# Antibody Fv variants against a TipAS domain protein

Target, a Lactobacillaceae TipAS antibiotic-recognition domain-containing protein (possibly one domain of it): MSKKKAKKQAKVEKQISDQYGDQEVKQSQQNWNSYSDEKKAAIIKESNEIFVDLAKLKDEDPDSEKVQQLMVRWHQFLLNFYNPSIELLRGLNEMYADDPKFKKKFEKIDPDLPDFLHASIDTYVDKLEDQWVEENQNTLDNEL

Starting Fv: VH: QITLKESGPTLVKPTQTLTLTCTVSGFNVNNHTLHWIRQPPGKALEWLGVIYLLFMTFYNAAFMSRLTITKDNSKNQVVLTMNNMDPVDTATYYCARTKPKQLALEYWGQGTLVTVSS VL: DIQMTQSPSSLSASVGDRVTITCKASQDISNYLAWYQQKPGKAPKLLIYDASSRATGVPDRFSGSGYGTDFTFTISSLQPEDIATYFCQQQYNLPETFGQGTKLEIK

Co-folded model of the target and the binder:
Amino acid sequence: MSKKKAKKQAKVEKQISDQYGDQEVKQSQQNWNSYSDEKKAAIIKESNEIFVDLAKLKDEDPDSEKVQQLMVRWHQFLLNFYNPSIELLRGLNEMYADDPKFKKKFEKIDPDLPDFLHASIDTYVDKLEDQWVEENQNTLDNEL
Amino acid sequence: QITLKESGPTLVKPTQTLTLTCTVSGFNVNNHTLHWIRQPPGKALEWLGVIYLLFMTFYNAAFMSRLTITKDNSKNQVVLTMNNMDPVDTATYYCARTKPKQLALEYWGQGTLVTVSS
Amino acid sequence: DIQMTQSPSSLSASVGDRVTITCKASQDISNYLAWYQQKPGKAPKLLIYDASSRATGVPDRFSGSGYGTDFTFTISSLQPEDIATYFCQQQYNLPETFGQGTKLEIK
Repeated sequence: MSKKKAKKQAKVEKQISDQYGDQEVKQSQQNWNSYSDEKKAAIIKESNEIFVDLAKLKDEDPDSEKVQQLMVRWHQFLLNFYNPSIELLRGLNEMYADDPKFKKKFEKIDPDLPDFLHASIDTYVDKLEDQWVEENQNTLDNEL
Repeated sequence: QITLKESGPTLVKPTQTLTLTCTVSGFNVNNHTLHWIRQPPGKALEWLGVIYLLFMTFYNAAFMSRLTITKDNSKNQVVLTMNNMDPVDTATYYCARTKPKQLALEYWGQGTLVTVSS
Repeated sequence: DIQMTQSPSSLSASVGDRVTITCKASQDISNYLAWYQQKPGKAPKLLIYDASSRATGVPDRFSGSGYGTDFTFTISSLQPEDIATYFCQQQYNLPETFGQGTKLEIK
């Protein structure tokens, strides 16, 4: 139980650390509006490829390694805008599910994608929260 | 307490560029979707544009060529820039924010009247 | 663009009356419809979202219904403080659009 959960979290942490280590510099916090049209187009293309690939996995468990590695890739794509907090990631997930302007785009890829995307991101963010709690447990215990 | 407040010039001459700032309190602009809306005196509300969580922007096509919306995270502000102002652009300008999980505009600034005249 | 047509454009009623305002979309907007109240010189105030859900702190006398293209906003028992202009808004497609408004007066 705890060893399997810790190993899975460590794998996710390493993937995030490797990407964020390379992209943690000030550029990850640049305003989207400062990007060239070419860079914006490339970023949009990458995001579409992630969602197309995710739709191909719609019959998989959202918790599967294949799905969750796509969520790591999605998280890495977000570094082009901002280093997202857990709150921002959950906000994006809700926006994708609730705003018809985004939902319609996902439905165009696959009618099942909006629900599957929501579940896949939600699962991913839950794992990031579990990682944060585990990393900060000693600090929280000592301060309380 | 969540607040939004529009600030900027109240009088602008034709052809000039308008810059309005929406300063917010009680939340971080990068985590929320904000809209700019205007209301000409005695007329209906006009939607100008939106800036989403990742600084993605969409503009009303009627204004797209002269409208820019940006976020300044360091100042917790959203900025509207509108070029080539004309007397027909005289209106009260509002910034507004959605509630999480909702599209409706629950939080509004008080608005600022911008008059465009010679 | 999706056009939002309100009826009536103005309306006069007595305290205690049931007031009904309609909003028609030029195309199907599902339930992505909000209702706002605006008093003179003030910003709009959200009353109803998702066609039928009351916003936080909105009295029970305000309600909304509808789906698709035809929407109804109702004040079940008009109060003196309800004098305002009421607007619908669609949030289904860009640009988001507002109805022209219904001015409500007390007799």

The site is mostly helical. Heavy CDR-H2 lies against the hydrophobic target residues W32, F81, L92, M95 and F102, while the light chain meets target P100, K101 and K104. Antibody residues are marked heavy or light and numbered sequentially along each chain.

All structures and binding outcomes here are computational estimates, and none has been measured. Each mutant is compared with the parent, the best design up to that point.

Mutant 1. Light L94V shortens a CDR-L3 side chain resting against target K101. Predicted affinity rises, and this becomes the parent. Valine keeps the same contact, so the contacts alone do not explain the gain.

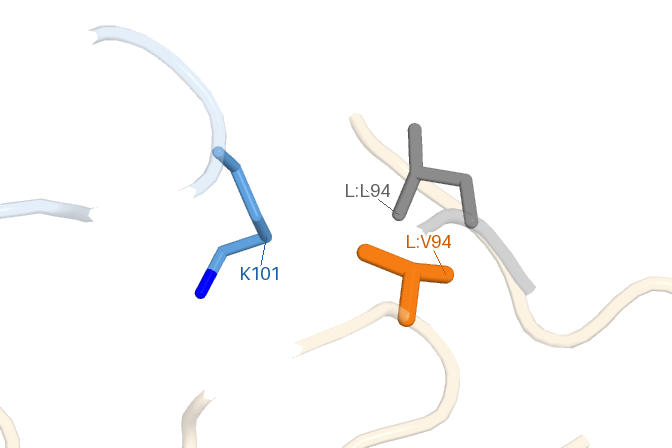
Light L94V beside target K101, with the old side chain gray, the new one orange and the target blue. Only one of the repeated predictions is pictured each time, with dashes for its possible hydrogen bonds; only those that persist from model to model count as bonds in the text.

Mutant 2. Light Y92L replaces a tyrosine that touches target P100 and K104 and makes a backbone hydrogen bond with the latter; light V94W enlarges the residue against target K101. The rank is about the same, and the parent stays. Leucine keeps only target P100, while tryptophan adds target F102, so losses and gains may cancel.

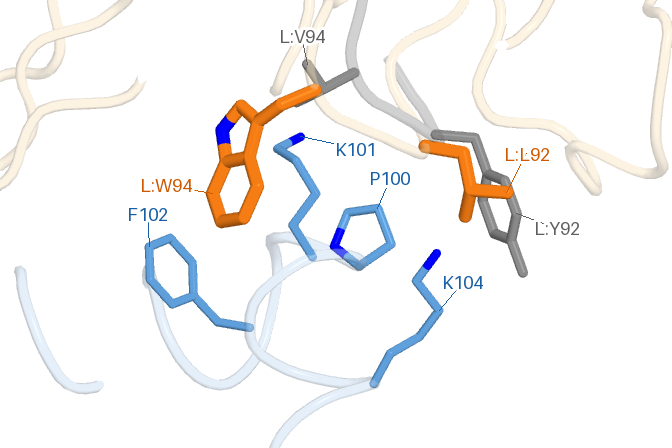
Light Y92L and V94W with target P100, K101, F102 and K104.

Mutant 3. Heavy Y52F removes the hydroxyl from a tyrosine that contacts target M95 and F102 and hydrogen-bonds to target D99. With it come heavy L53V at target L88 and L92, heavy M56D at target F102, and light Y92Q at target P100 and K104. Predicted affinity falls sharply. No reliable pose emerges, but the missing hydroxyl and a charge beside an aromatic ring are plausible costs.

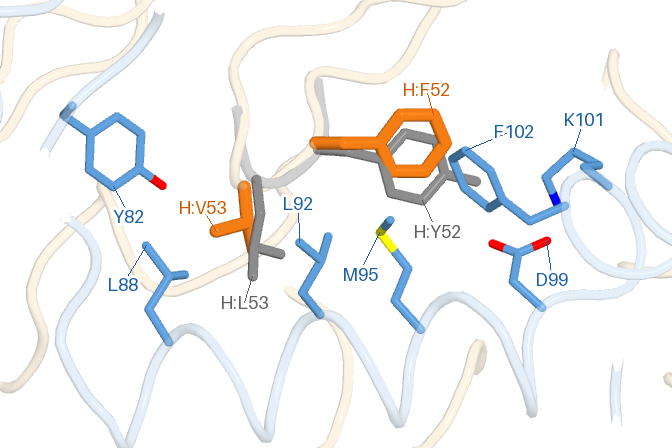
Heavy Y52F and L53V on the parent's pose, near target L88, L92, M95 and D99.

Mutant 4. Heavy Y52W enlarges the ring beside target D99, and light N93G removes a side chain where the parent hydrogen-bonds to target K104. This mutant ranks far lower. Its placement is uncertain; tryptophan may not fit, and glycine may loosen CDR-L3.

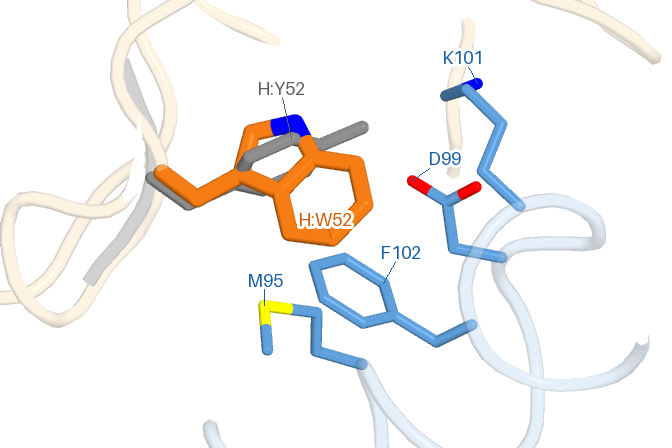
Heavy Y52W on the parent's pose, near target M95, D99 and F102.

Mutant 5. Heavy N31L replaces a residue that grazes target E87 and L88. It comes with heavy L53P at target L88 and L92, heavy M56I at target F102, and heavy E106A, at a position with no lasting target contact. Predicted affinity hardly changes, and the parent is kept. Leucine sits more fully against target E87 and L88, proline loses target L92, and isoleucine retains target F102, suggesting an even trade.

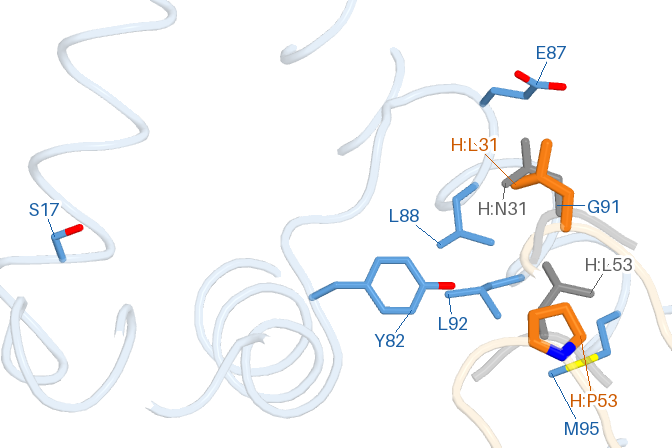
Heavy L53P and N31L with target E87, L88 and L92.

Mutant 6. Heavy L53M, F55L and M56H change the residues against target L88 and L92, Q29 and Y82, and F102, respectively. Light E96N replaces the salt-bridge partner of target K101. The mutant is predicted to bind much more weakly. With no dependable pose, the lost ring and lost charge are only possible causes.

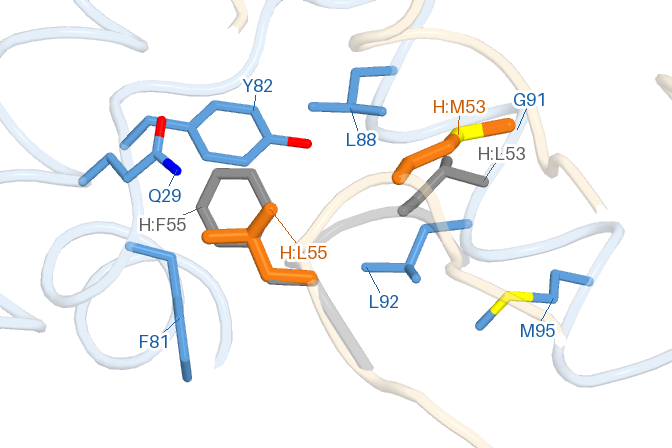
Heavy L53M and F55L on the parent's pose, near target Q29, Y82, L88 and L92.

Mutant 7. Heavy N28S shortens a hydrogen-bond partner of target D22, and heavy L54F enlarges a residue among target L78, F81, Y82 and L92. Heavy F55N, at target Q29 and Y82, and heavy M56I, at target F102, accompany them. Predicted affinity is far lower. The complex is not confidently modelled, and the smaller, polar residue at heavy 55 is one of several possible reasons.

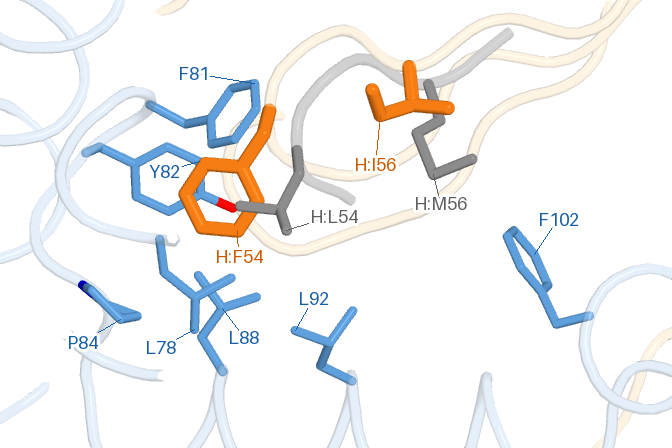
Heavy L54F and M56I on the parent's pose, near target L78, F81, Y82 and F102.

Mutant 8. Heavy Y52W, L53V and L54F alter consecutive residues whose contacts include target D99, L88 and F81, respectively, while light E96Y replaces the acid facing target K101. The combination ranks much lower. No pose is trustworthy, though disrupting the bonds to target D99 and K101 could account for the drop.

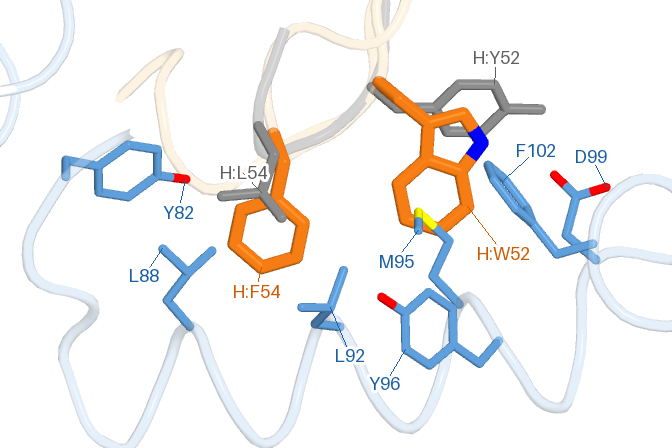
Heavy L54F and Y52W on the parent's pose, near target Y82, L92, M95 and D99.

Mutant 9. Heavy Y52R puts a positive charge in place of the tyrosine bonded to target D99, and light Y32F removes a hydroxyl from the ring against target P100. Predicted affinity falls steeply. The binding mode is unresolved; arginine might pair with aspartate, but probably cannot reproduce the ring's packing.

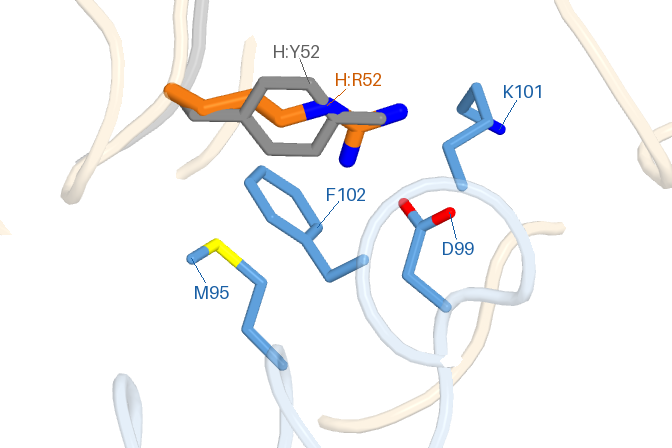
Heavy Y52R on the parent's pose, near target M95, D99 and K101.

Mutant 10. Heavy Y52K and M56F replace two residues that both touch target F102. Binding is predicted to be far weaker. No convincing pose results, perhaps because lysine suits the nonpolar surface of target M95 and F102 poorly.

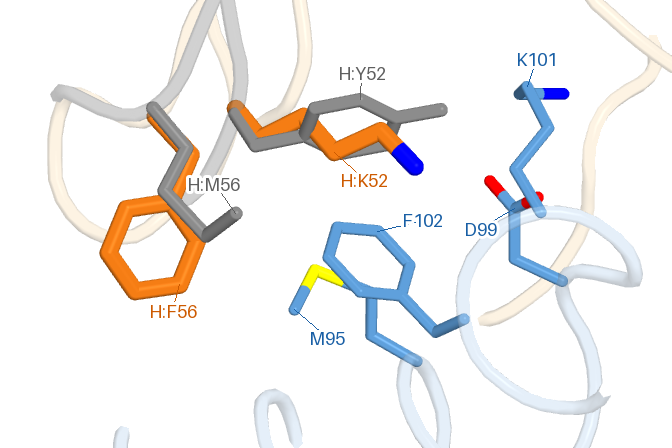
Heavy Y52K and M56F on the parent's pose, near target M95, D99 and F102.

Mutant 11. Heavy Y52A, alone, cuts the side chain contacting target M95, D99 and F102 down to a methyl group. It ranks far lower and cannot be placed reliably. Losing this tyrosine is therefore enough for a large drop, probably because it supplies both aromatic packing and a hydrogen bond.

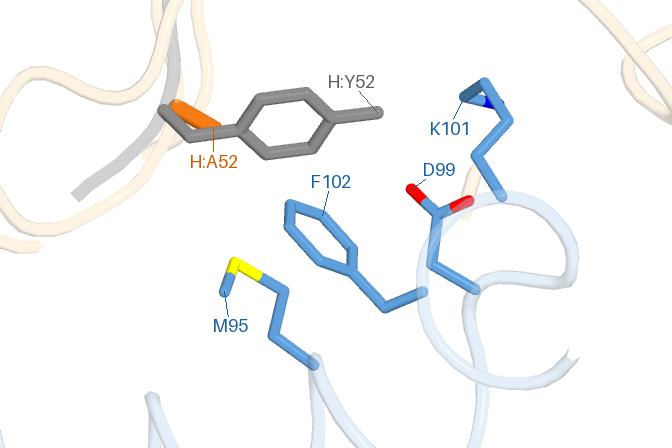
Heavy Y52A on the parent's pose, near target M95, D99 and F102.

Mutant 12. Heavy L54F replaces the leucine among target L78, F81, Y82 and L92, and light Y32L replaces the ring on target P100. Predicted affinity is much higher, and this becomes the parent. Phenylalanine keeps those neighbors and adds target P84 and a backbone hydrogen bond with target Y82, while light L32 still meets target P100. Nearby, heavy F55 gains target W32 and heavy N30 gains target Y82, though heavy K101 loses target E94. Fuller packing around heavy 54 is the likely reason, although neither replacement is tested alone. Mutants 7 and 8, which also carry heavy L54F, presumably suffer from their other changes.

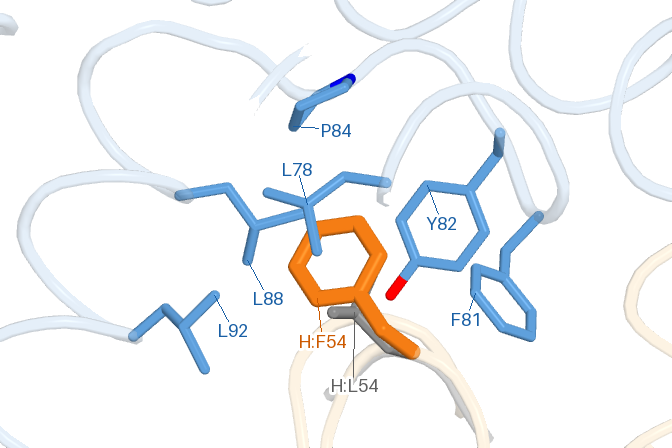
Heavy L54F among target L78, F81, Y82, P84, L88 and L92.

Mutant 13. Light Y92D puts an acid in place of the ring against target P100 and K104. Predicted affinity is essentially unchanged, so the parent stays. Aspartate keeps the backbone hydrogen bond and forms a salt bridge with target K104, which may offset the lost packing. Target K101 now hydrogen-bonds to heavy Y52 instead of light Q91.

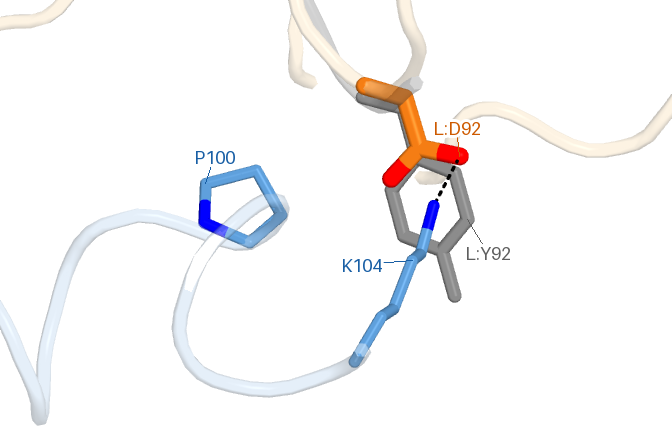
Light Y92D with target P100 and K104.

Mutant 14. Heavy Y52V replaces the tyrosine at target M95, D99 and F102, and light E96D shortens the acid paired with target K101. This mutant ranks far below the parent. It has no reliable pose, and mutant 11 suggests that losing the tyrosine would suffice.

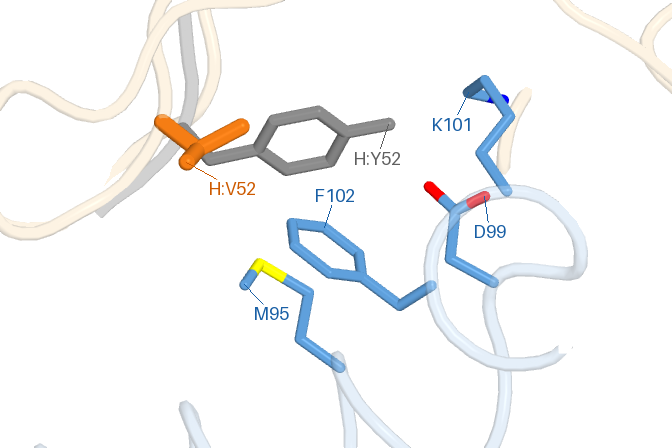
Heavy Y52V on the parent's pose, near target M95, D99 and F102.

Mutant 15. Heavy F55N replaces a ring now lying against target W32 and F81, and light L32Y restores tyrosine at target P100. There is a large fall in predicted affinity. The pose is uncertain, but earlier parents accommodate light Y32, so lost aromatic packing at heavy 55 is the likelier cause.

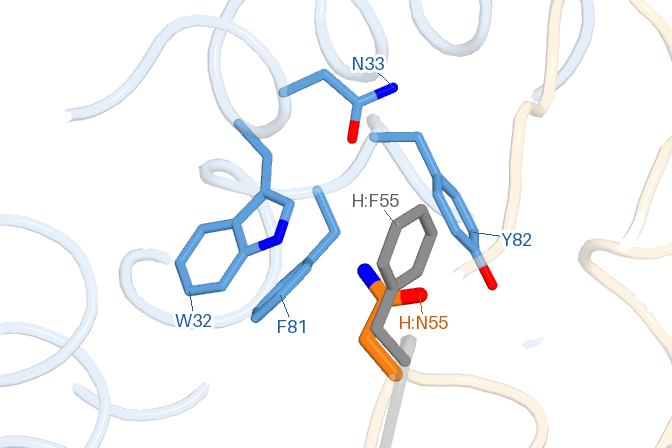
Heavy F55N on the parent's pose, near target W32, N33, F81 and Y82.

Mutant 16. Heavy N30D and N31L change CDR-H1 residues touching target Y82 and L88, respectively. They come with light L32Y at target P100 and light Y92D at target P100 and K104. The mutant is predicted to bind more tightly and becomes the parent. Heavy D30 keeps the packing and backbone hydrogen bond with target Y82, heavy L31 spans target Y82 and L88, and heavy F55 adds target N33. Light Y32 stays on target P100, and light D92 again forms a salt bridge with target K104. Wider hydrophobic contact from heavy L31 may help, but no single replacement can be credited.

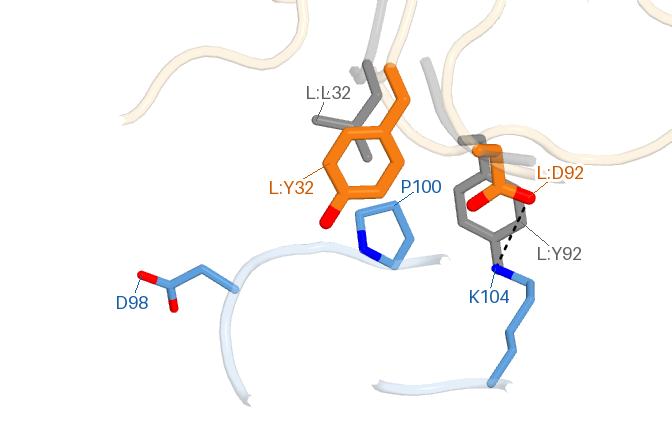
Light Y92D and L32Y with target D98, P100 and K104.

Mutant 16 is the best design overall, ranking far higher than the start with a confidently predicted interface. It carries heavy N30D, N31L and L54F and light Y92D and L94V.

Final Fv: VH: QITLKESGPTLVKPTQTLTLTCTVSGFNVDLHTLHWIRQPPGKALEWLGVIYLFFMTFYNAAFMSRLTITKDNSKNQVVLTMNNMDPVDTATYYCARTKPKQLALEYWGQGTLVTVSS VL: DIQMTQSPSSLSASVGDRVTITCKASQDISNYLAWYQQKPGKAPKLLIYDASSRATGVPDRFSGSGYGTDFTFTISSLQPEDIATYFCQQQDNVPETFGQGTKLEIK

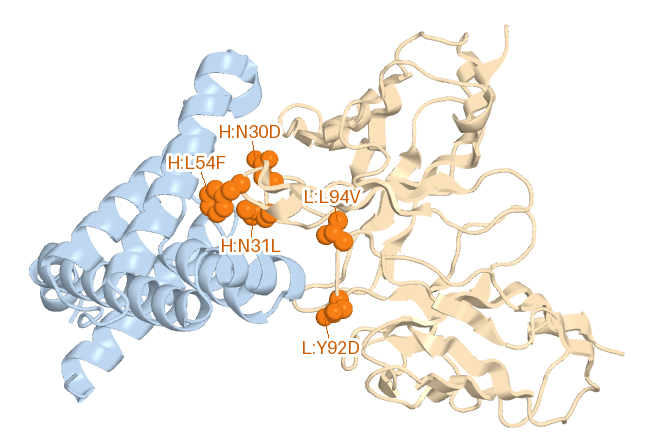
The final complex, with the target pale blue, the binder pale orange and side chains that differ from the start as orange spheres.

Against this target, the predictions favor an aromatic CDR-H2. Heavy Y52 lies on target M95 and F102 and hydrogen-bonds to target D99 and K101. Heavy F54 sits among target L78, F81, Y82, P84, L88 and L92, and heavy F55 covers target W32 and F81. Nonpolar side chains at heavy 31, 53 and 56 extend this patch, with some apparent freedom in shape.

On the light chain, the favored design pairs light E96 with target K101 and light D92 with target K104, although tyrosine at light 92 ranks about equally in a direct comparison. Valine is preferred to leucine at light 94, and either tyrosine or leucine at light 32 can cover target P100.

The clearest thing to avoid is replacing heavy Y52, since every mutant lacking it ranks far lower. The predictions also argue against replacing heavy F55 or light E96, though that evidence comes only from combined replacements.